Researcher: The target is a GNAT family acetyltransferase from Geomicrobium sp. JCM 19055: MDANDQLIGFIYGYTSKPGQADHEQFKTTLNKDLYDQWLHHCFVITGIVIHPTIRRKKIVRYLIEHITNVVRHKTAILTLELSNKKDRNLYKQLGWDLICDHHYPSSIIKPFVIMGKQLQSTPQLTSQA

The starting design is a 76-residue minibinder: MSKNRKIIKVELEDPDGDQKVLIGIIEDDELKESFKEDLKEFLKNFDGPPYLEEFSNEELKKLFKKILEEYKKEKK

Backbone model:
């Protein structure tokens, strides 16, 4: 690690709403029941950036926990390549559910998964895992 | 929990009440206000990416290095 490197990682996202390109693609991929369950009041995580020489799993967990604790949405979603088994397992261990494994973002021919986590506006939602 | 890790949060709210949120982890030193403004500007301009991608690949490394280089320029 470079002594001048002060930023070790960050995570970012936004409210998912109709009209956004990614939102419309999620709507195309998901059947009506899944769309209604996951995209009605949803925060989409669009980036997790980790310093390449840092212990990745601990930092990813820390970032995800913090962002899901500060947003007020009922759900959060993210996507990643289907072939990325290690990160899929990591998100599963963090309580994320696999929603879909056949998402094809625009101009991309390889499959992505959509994973989601139900966030609480009440504490009970997270205690059943 | 490393040594002096600090959490930064940048939150923007659209006129409709929609949120854009960035959370970062900084090790050791204080974040310059100019870097906070750069993160805020990044978040403003990140208005609706076309799709989500996995972030552990080479694109993530390039993006992270670019952000760190911008931070170092501001630090002087």

Where do they meet?

Modeller: The binder's second strand pairs with the target backbone between Gln6 and Thr15, beside a target helix carrying Tyr62, His66 and Ile67. The binder's helices reach target Leu7, and its long loop lies near target Thr79. All structures and binding changes here are computed, not measured. Mutated positions are always the binder's, and the residues they touch are the target's.

Researcher: Asp18 touches Thr15 and forms a salt bridge with Lys17, while Lys20 lies against Tyr14. How does binding shift, if at all, with D18R/K20W?

Modeller: Predicted binding shifts upward, making this the current lead. The binder repositions, with Arg18 on Tyr14 and Trp20 across Tyr12, Gly13 and Tyr14. The broad indole probably suits this aromatic patch, though either mutation could be responsible.

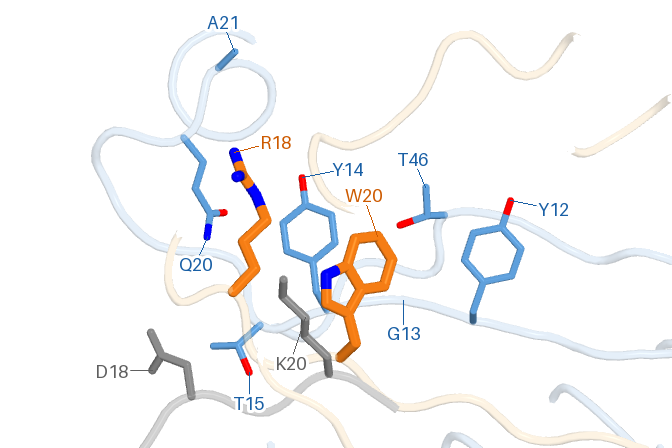
D18R/K20W near target Tyr12, Gly13 and Tyr14, with old side chains gray, new ones orange and target residues blue. Dashes in these pictures mark polar contacts in a single prediction; the text counts only contacts that most of the models share.

Researcher: Ile23 pairs backbones with Ile11 and touches His66 and Ile67; Leu39 touches Phe10. What does I23P/L39M do to affinity?

Modeller: It sharply reduces predicted affinity, and no reliable complex emerges. Proline lacks an amide hydrogen, so broken strand pairing is the likely cause, though the mutations aren't separated.

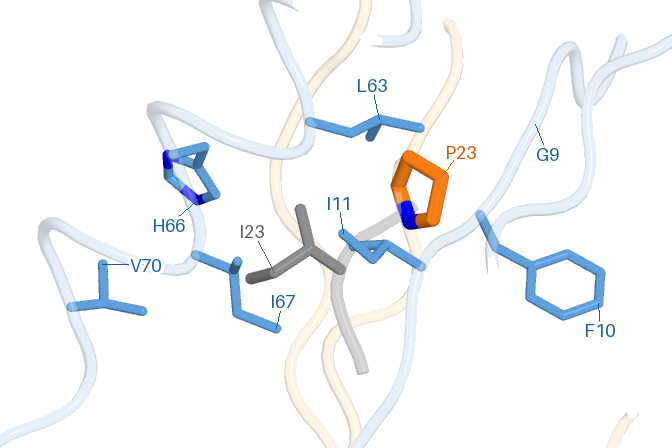
I23P near target Ile11, His66 and Ile67.

Researcher: Arg5 rests on Ile8, and Ile7 on His66. Which binds more tightly, R5Y/I7L or the current lead?

Modeller: Neither; they are predicted to be about equal, so the lead stays. The binder moves, but Tyr5 and Leu7 keep the same partners.

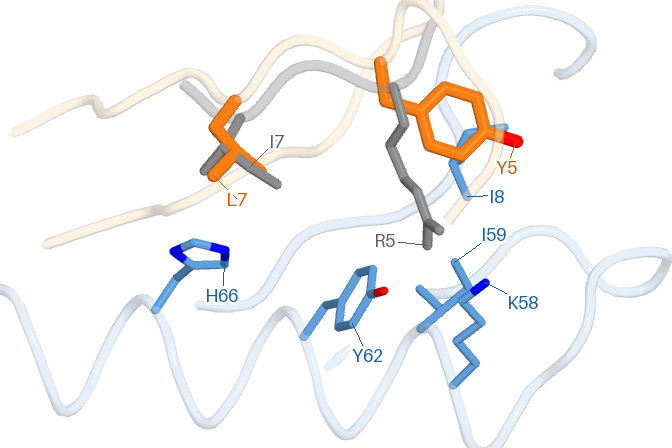
R5Y/I7L near target Ile8, Tyr62 and His66.

Researcher: Is binding lower or higher after R5Y alone, at that Ile8 contact?

Modeller: Essentially the same in the prediction, so Arg5 stays. Tyrosine also touches Ile8, suggesting that a ring and arginine's hydrocarbon stem serve equally well.

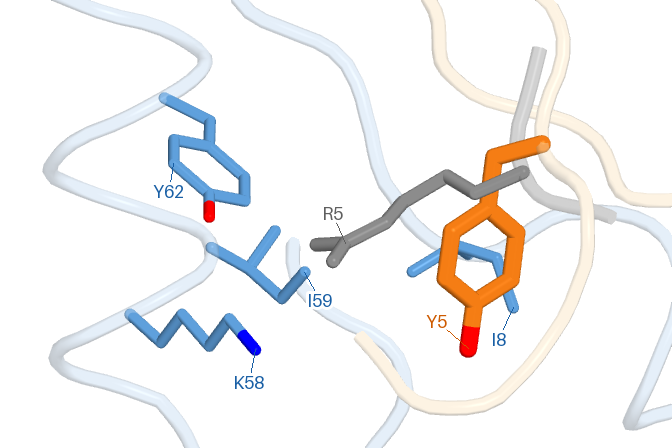
R5Y near target Ile8 and Tyr62.

Researcher: Leu22 and Phe42 both touch Tyr12. How does L22E/F42M change binding?

Modeller: It severely erodes predicted binding, leaving the binder without a dependable placement. Burying a charge against the target strand may be costly, as may losing the ring at 42.

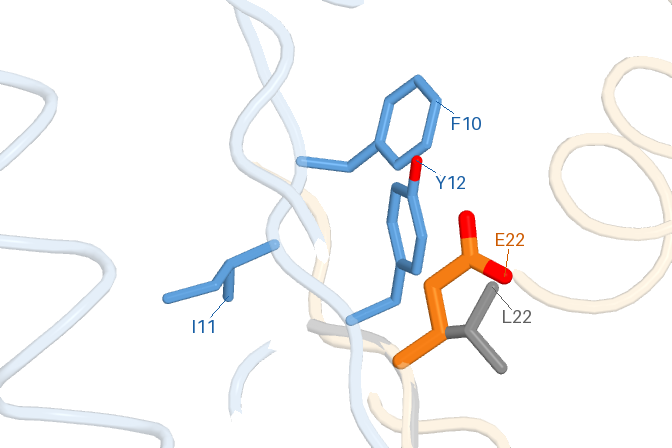
L22E near target Phe10, Ile11 and Tyr12.

Researcher: Arg18 lies on Tyr14. Is R18Q worse at binding than the current lead?

Modeller: Yes, it is predicted to be worse. Gln18 still touches Tyr14, but the binder shifts and its Arg5 leaves Ile8. Arginine's long, cationic side chain may suit the ring better.

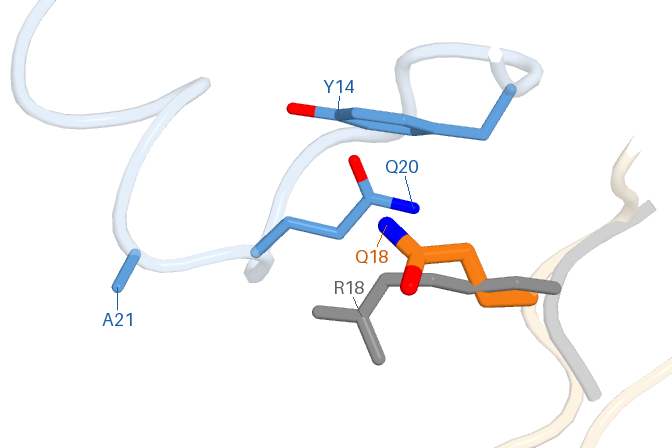
R18Q near target Tyr14 and Gln20.

Researcher: Leu22 touches Tyr12, Gly24 grazes Gly9 and Phe10, and Met1 and Asn57 have no steady partners. How does binding shift with M1F/L22G/G24A/N57D?

Modeller: Strongly upward in the prediction, and this becomes the current lead. Ala24 meets Phe10, Asp57 meets Pro52, Gly22 only skims the target strand, and Phe1 has no steady contact. As the binder resettles, its Phe42 reaches Phe10 and its Glu54 hydrogen-bonds to Asn84. Less bulk at 22 and a methyl at 24 may improve the fit, but no single mutation can be credited.

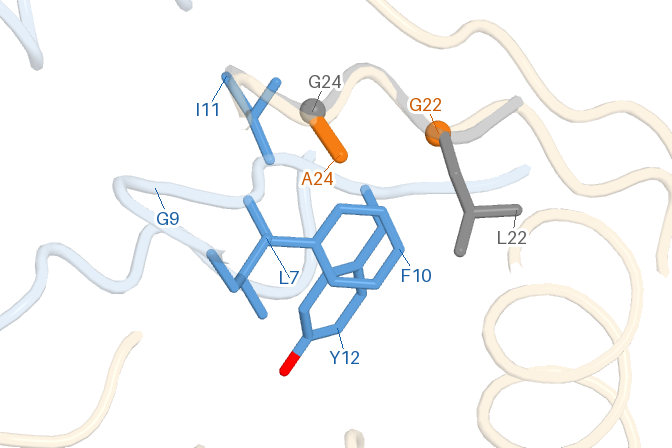
L22G/G24A near target Phe10, Ile11 and Tyr12.

Researcher: Ile26 just brushes Gln6, Leu7 and Ile8. What does I26Y do to affinity?

Modeller: It greatly reduces predicted affinity. Tyr26 presses on Gln6 and Leu7, and binder Arg18 gains a salt bridge to Asp22, but contacts with target Val49 and Pro52 are lost. The ring may wedge the binder's second helix away.

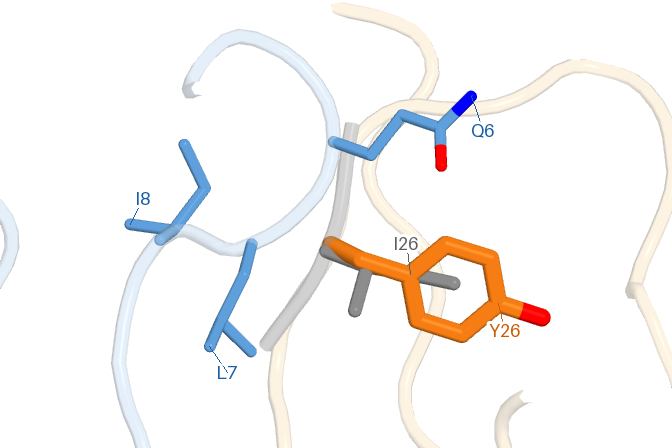
I26Y near target Gln6, Leu7 and Ile8.

Researcher: Ala24 sits on Phe10. Which binds more tightly, A24W or the current lead?

Modeller: The lead, by a wide predicted margin. Trp24 reaches Leu7 as well as Phe10, but the binder shifts and its Leu43 loses Phe10 and Tyr12. There seems to be too little room for an indole.

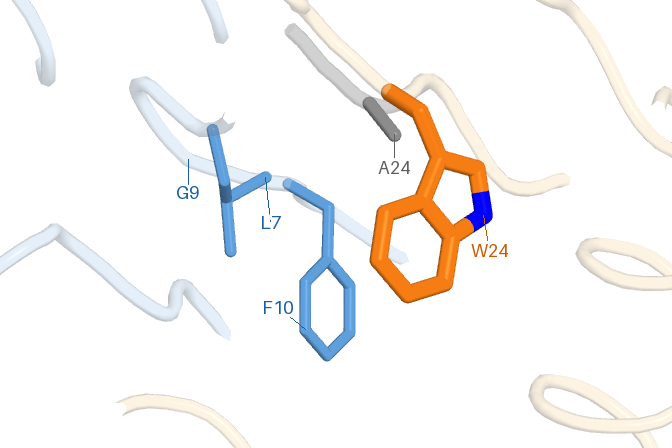
A24W near target Leu7, Gly9 and Phe10.

Researcher: Val21 pairs with Gly13 and touches Phe43, Ile67 and Val71. Ala24 meets Phe10, Tyr51 touches Thr79, Pro105 and Phe112, and Glu54 hydrogen-bonds to Asn84. Is binding lower or higher after V21I/A24K/Y51N/E54D?

Modeller: Predicted binding is far lower, with no trustworthy arrangement to inspect. Lysine in the tight space at 24 is one suspect, but any of these mutations could contribute.

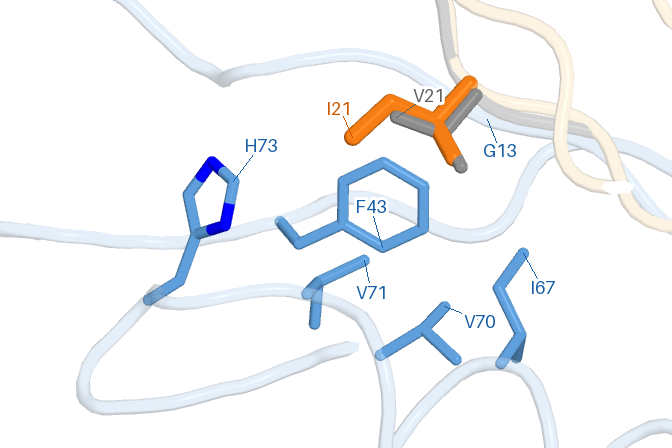
V21I near target Phe43, Ile67 and Val71.

Researcher: Ile23 sits against Ile11, His66 and Ile67, and Glu27 pairs with Gln6. Phe46 touches Tyr12 and Thr46, and Pro49 grazes Thr46. How does I23E/E27N/F46Q/P49F change binding?

Modeller: It erodes modelled binding badly. Strand pairing survives, Glu23 hydrogen-bonds to His66 and Phe49 finds Ile108, but Gln46 hardly reaches Tyr12. The new polar bonds probably cannot repay burying a carboxylate and losing aromatic packing.

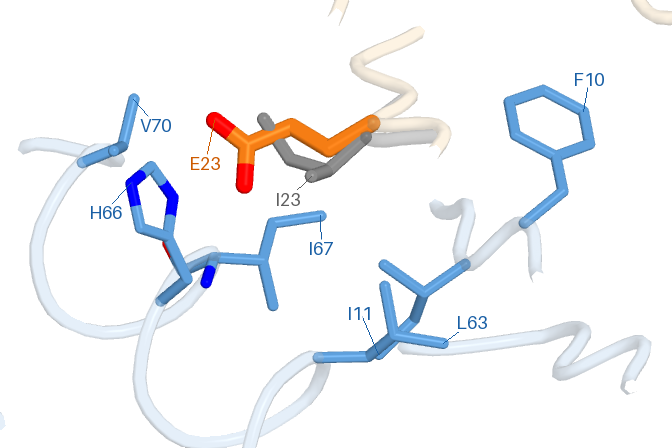
I23E near target Ile11, His66 and Ile67.

Researcher: Tyr51 lies against Thr79, Pro105 and Phe112. Is Y51K worse than the current lead?

Modeller: Yes, its predicted binding is weaker. Lys51 finds no lasting partner, and binder Glu54 loses Asn84, so the ring probably helps seat the loop.

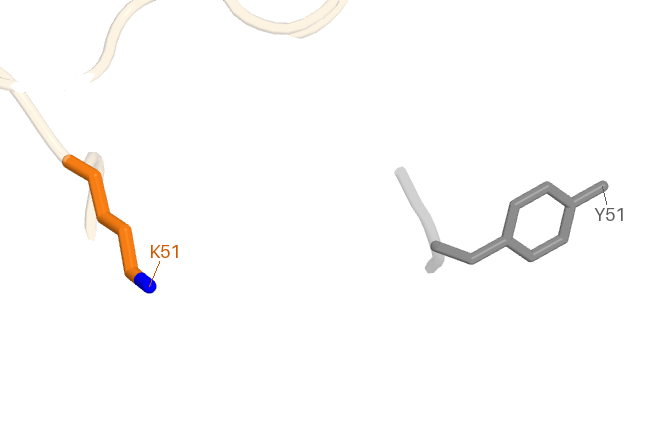
Y51K, with the old binder laid onto the new pose and no target residue close enough to draw.

Researcher: Val21 pairs backbones with Gly13, and Asp57 touches Pro52. How does binding shift with V21P/D57K?

Modeller: Steeply downward in the prediction, with no convincing complex. Proline probably disrupts strand pairing, although the charge reversal could also matter.

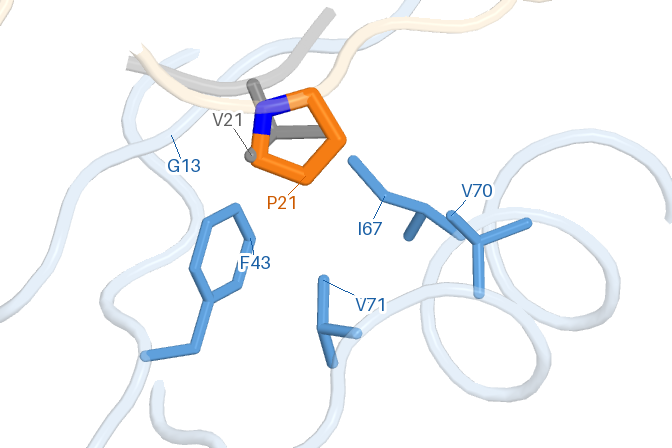
V21P near target Gly13, Phe43 and Ile67.

Researcher: Asp28 makes only glancing contact with Gln6. What does D28N do to affinity?

Modeller: It reduces predicted affinity sharply. Asn28 settles against Gln6, while binder Phe55 and Leu60 lose Val49, and binder Glu54 loses its hydrogen bond to Asn84. The local contacts don't explain so large an effect.

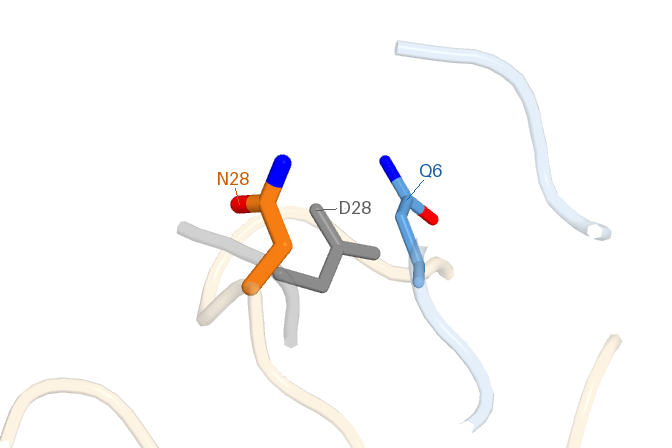
D28N beside target Gln6.

Researcher: Gln19 bonds to Thr15 and Lys17, Leu39 touches Phe10, and Phe46 touches Tyr12 and Thr46. Phe64 nestles among Leu7, Val49, Ile50 and His51. Which binds more tightly, Q19R/L39V/F46Y/F64Q or the current lead?

Modeller: The lead is predicted to bind far more tightly. Arg19 keeps Thr15 and Val39 keeps Phe10, but Tyr46 disengages and Gln64 holds only Leu7. Lost hydrophobic packing at 46 and 64 is a plausible cause.

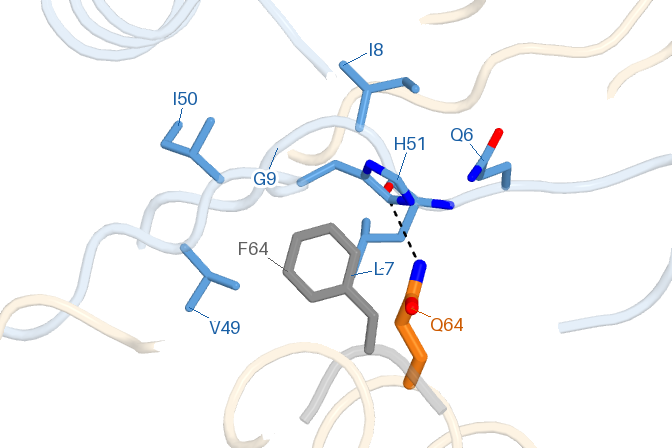
F64Q near target Leu7, Val49, Ile50 and His51.

Researcher: Ile26 skims Gln6, Leu7 and Ile8. Leu52 pairs backbones with Thr79 and touches Gly47, Ile48, Leu78 and Tyr91. Is binding lower or higher after I26L/L52G?

Modeller: Much lower, as modelled. Leu26 leans on Gln6 and Leu7, Gly52 has no stable contact, and the binder moves. Removing leucine at 52 probably unmoors the loop, though crowding at 26 may contribute.

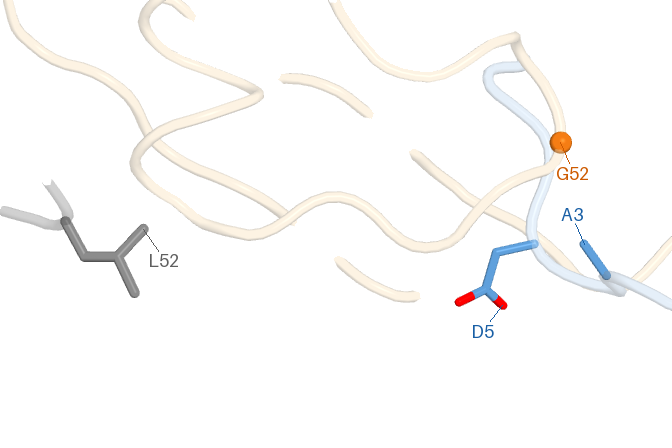
L52G, with the old binder laid onto the new pose and target Ala3 and Asp5 drawn.

Researcher: Gln19 pairs backbones with Thr15 and hydrogen-bonds to Lys17. How does Q19N change binding?

Modeller: It boosts predicted binding, and this becomes the current lead. Asn19 keeps the Thr15 pairing but loses the Lys17 bond, so the contacts don't explain the gain.

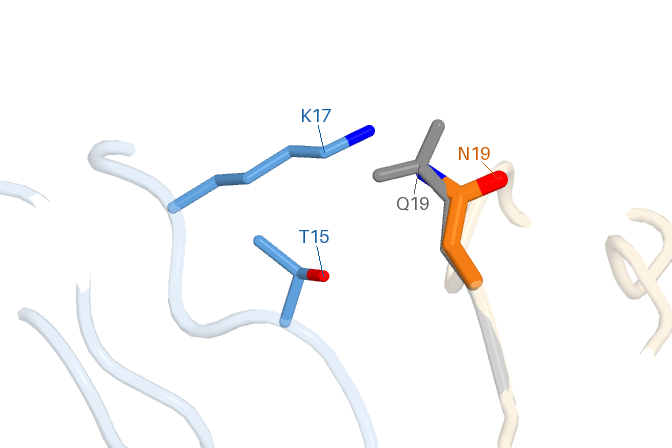
Q19N near target Thr15 and Lys17.

Researcher: Phe1 now touches Tyr62, Glu27 pairs with Gln6, and Pro49 grazes Thr46. Phe64 contacts Leu7, Ile8 and Val49 through His51. Is F1E/E27V/P49L/F64Y worse than the current lead?

Modeller: Yes, far worse in predicted binding. Val27 keeps its pairing and Leu49 gains contacts around Thr46 and Leu78, but Glu1 lets go and Tyr64 retains only Leu7. The site around 64 may disfavor polar groups, though that mutation isn't isolated.

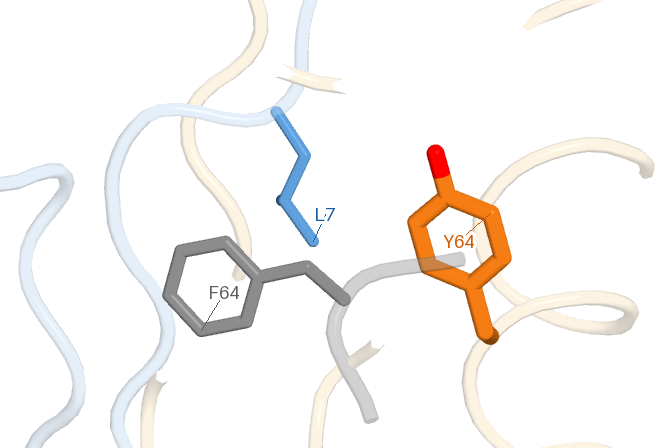
F64Y near target Leu7, with the old binder laid onto the new pose.

Researcher: Which design is best overall?

Modeller: The one carrying M1F/D18R/Q19N/K20W/L22G/G24A/N57D, which has a confidently modelled interface and is predicted to bind far better than the start: FSKNRKIIKVELEDPDGRNWVGIAIIEDDELKESFKEDLKEFLKNFDGPPYLEEFSDEELKKLFKKILEEYKKEKK

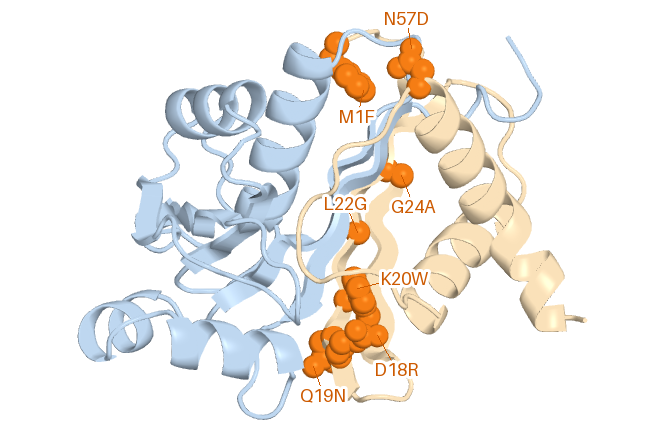
The final complex, with the target pale blue, the binder pale orange and side chains that differ from the start as orange spheres.

Researcher: What does this target want from a binder?

Modeller: The predictions favor an unbroken strand paired along target Gln6 to Thr15, with the binder's hydrophobic Val21, Ile23 and Ile25 facing the target helix. They favor arginine at 18 and tryptophan at 20 over target Tyr14, asparagine at 19, and small residues at 22 and 24 near target Phe10.

Beyond the strand, they favor aromatic Phe46 and Tyr51 and aliphatic Leu52 in the binder's loop, and binder Phe64 between target Leu7 and Val49. They disfavor proline or buried charge in the strand, large rings at 24 or 26, asparagine at 28, and more polar replacements for those aromatic anchors. Several of these preferences rest on combined mutations, so they are less certain than those at 18, 19, 24, 26, 28 and 51.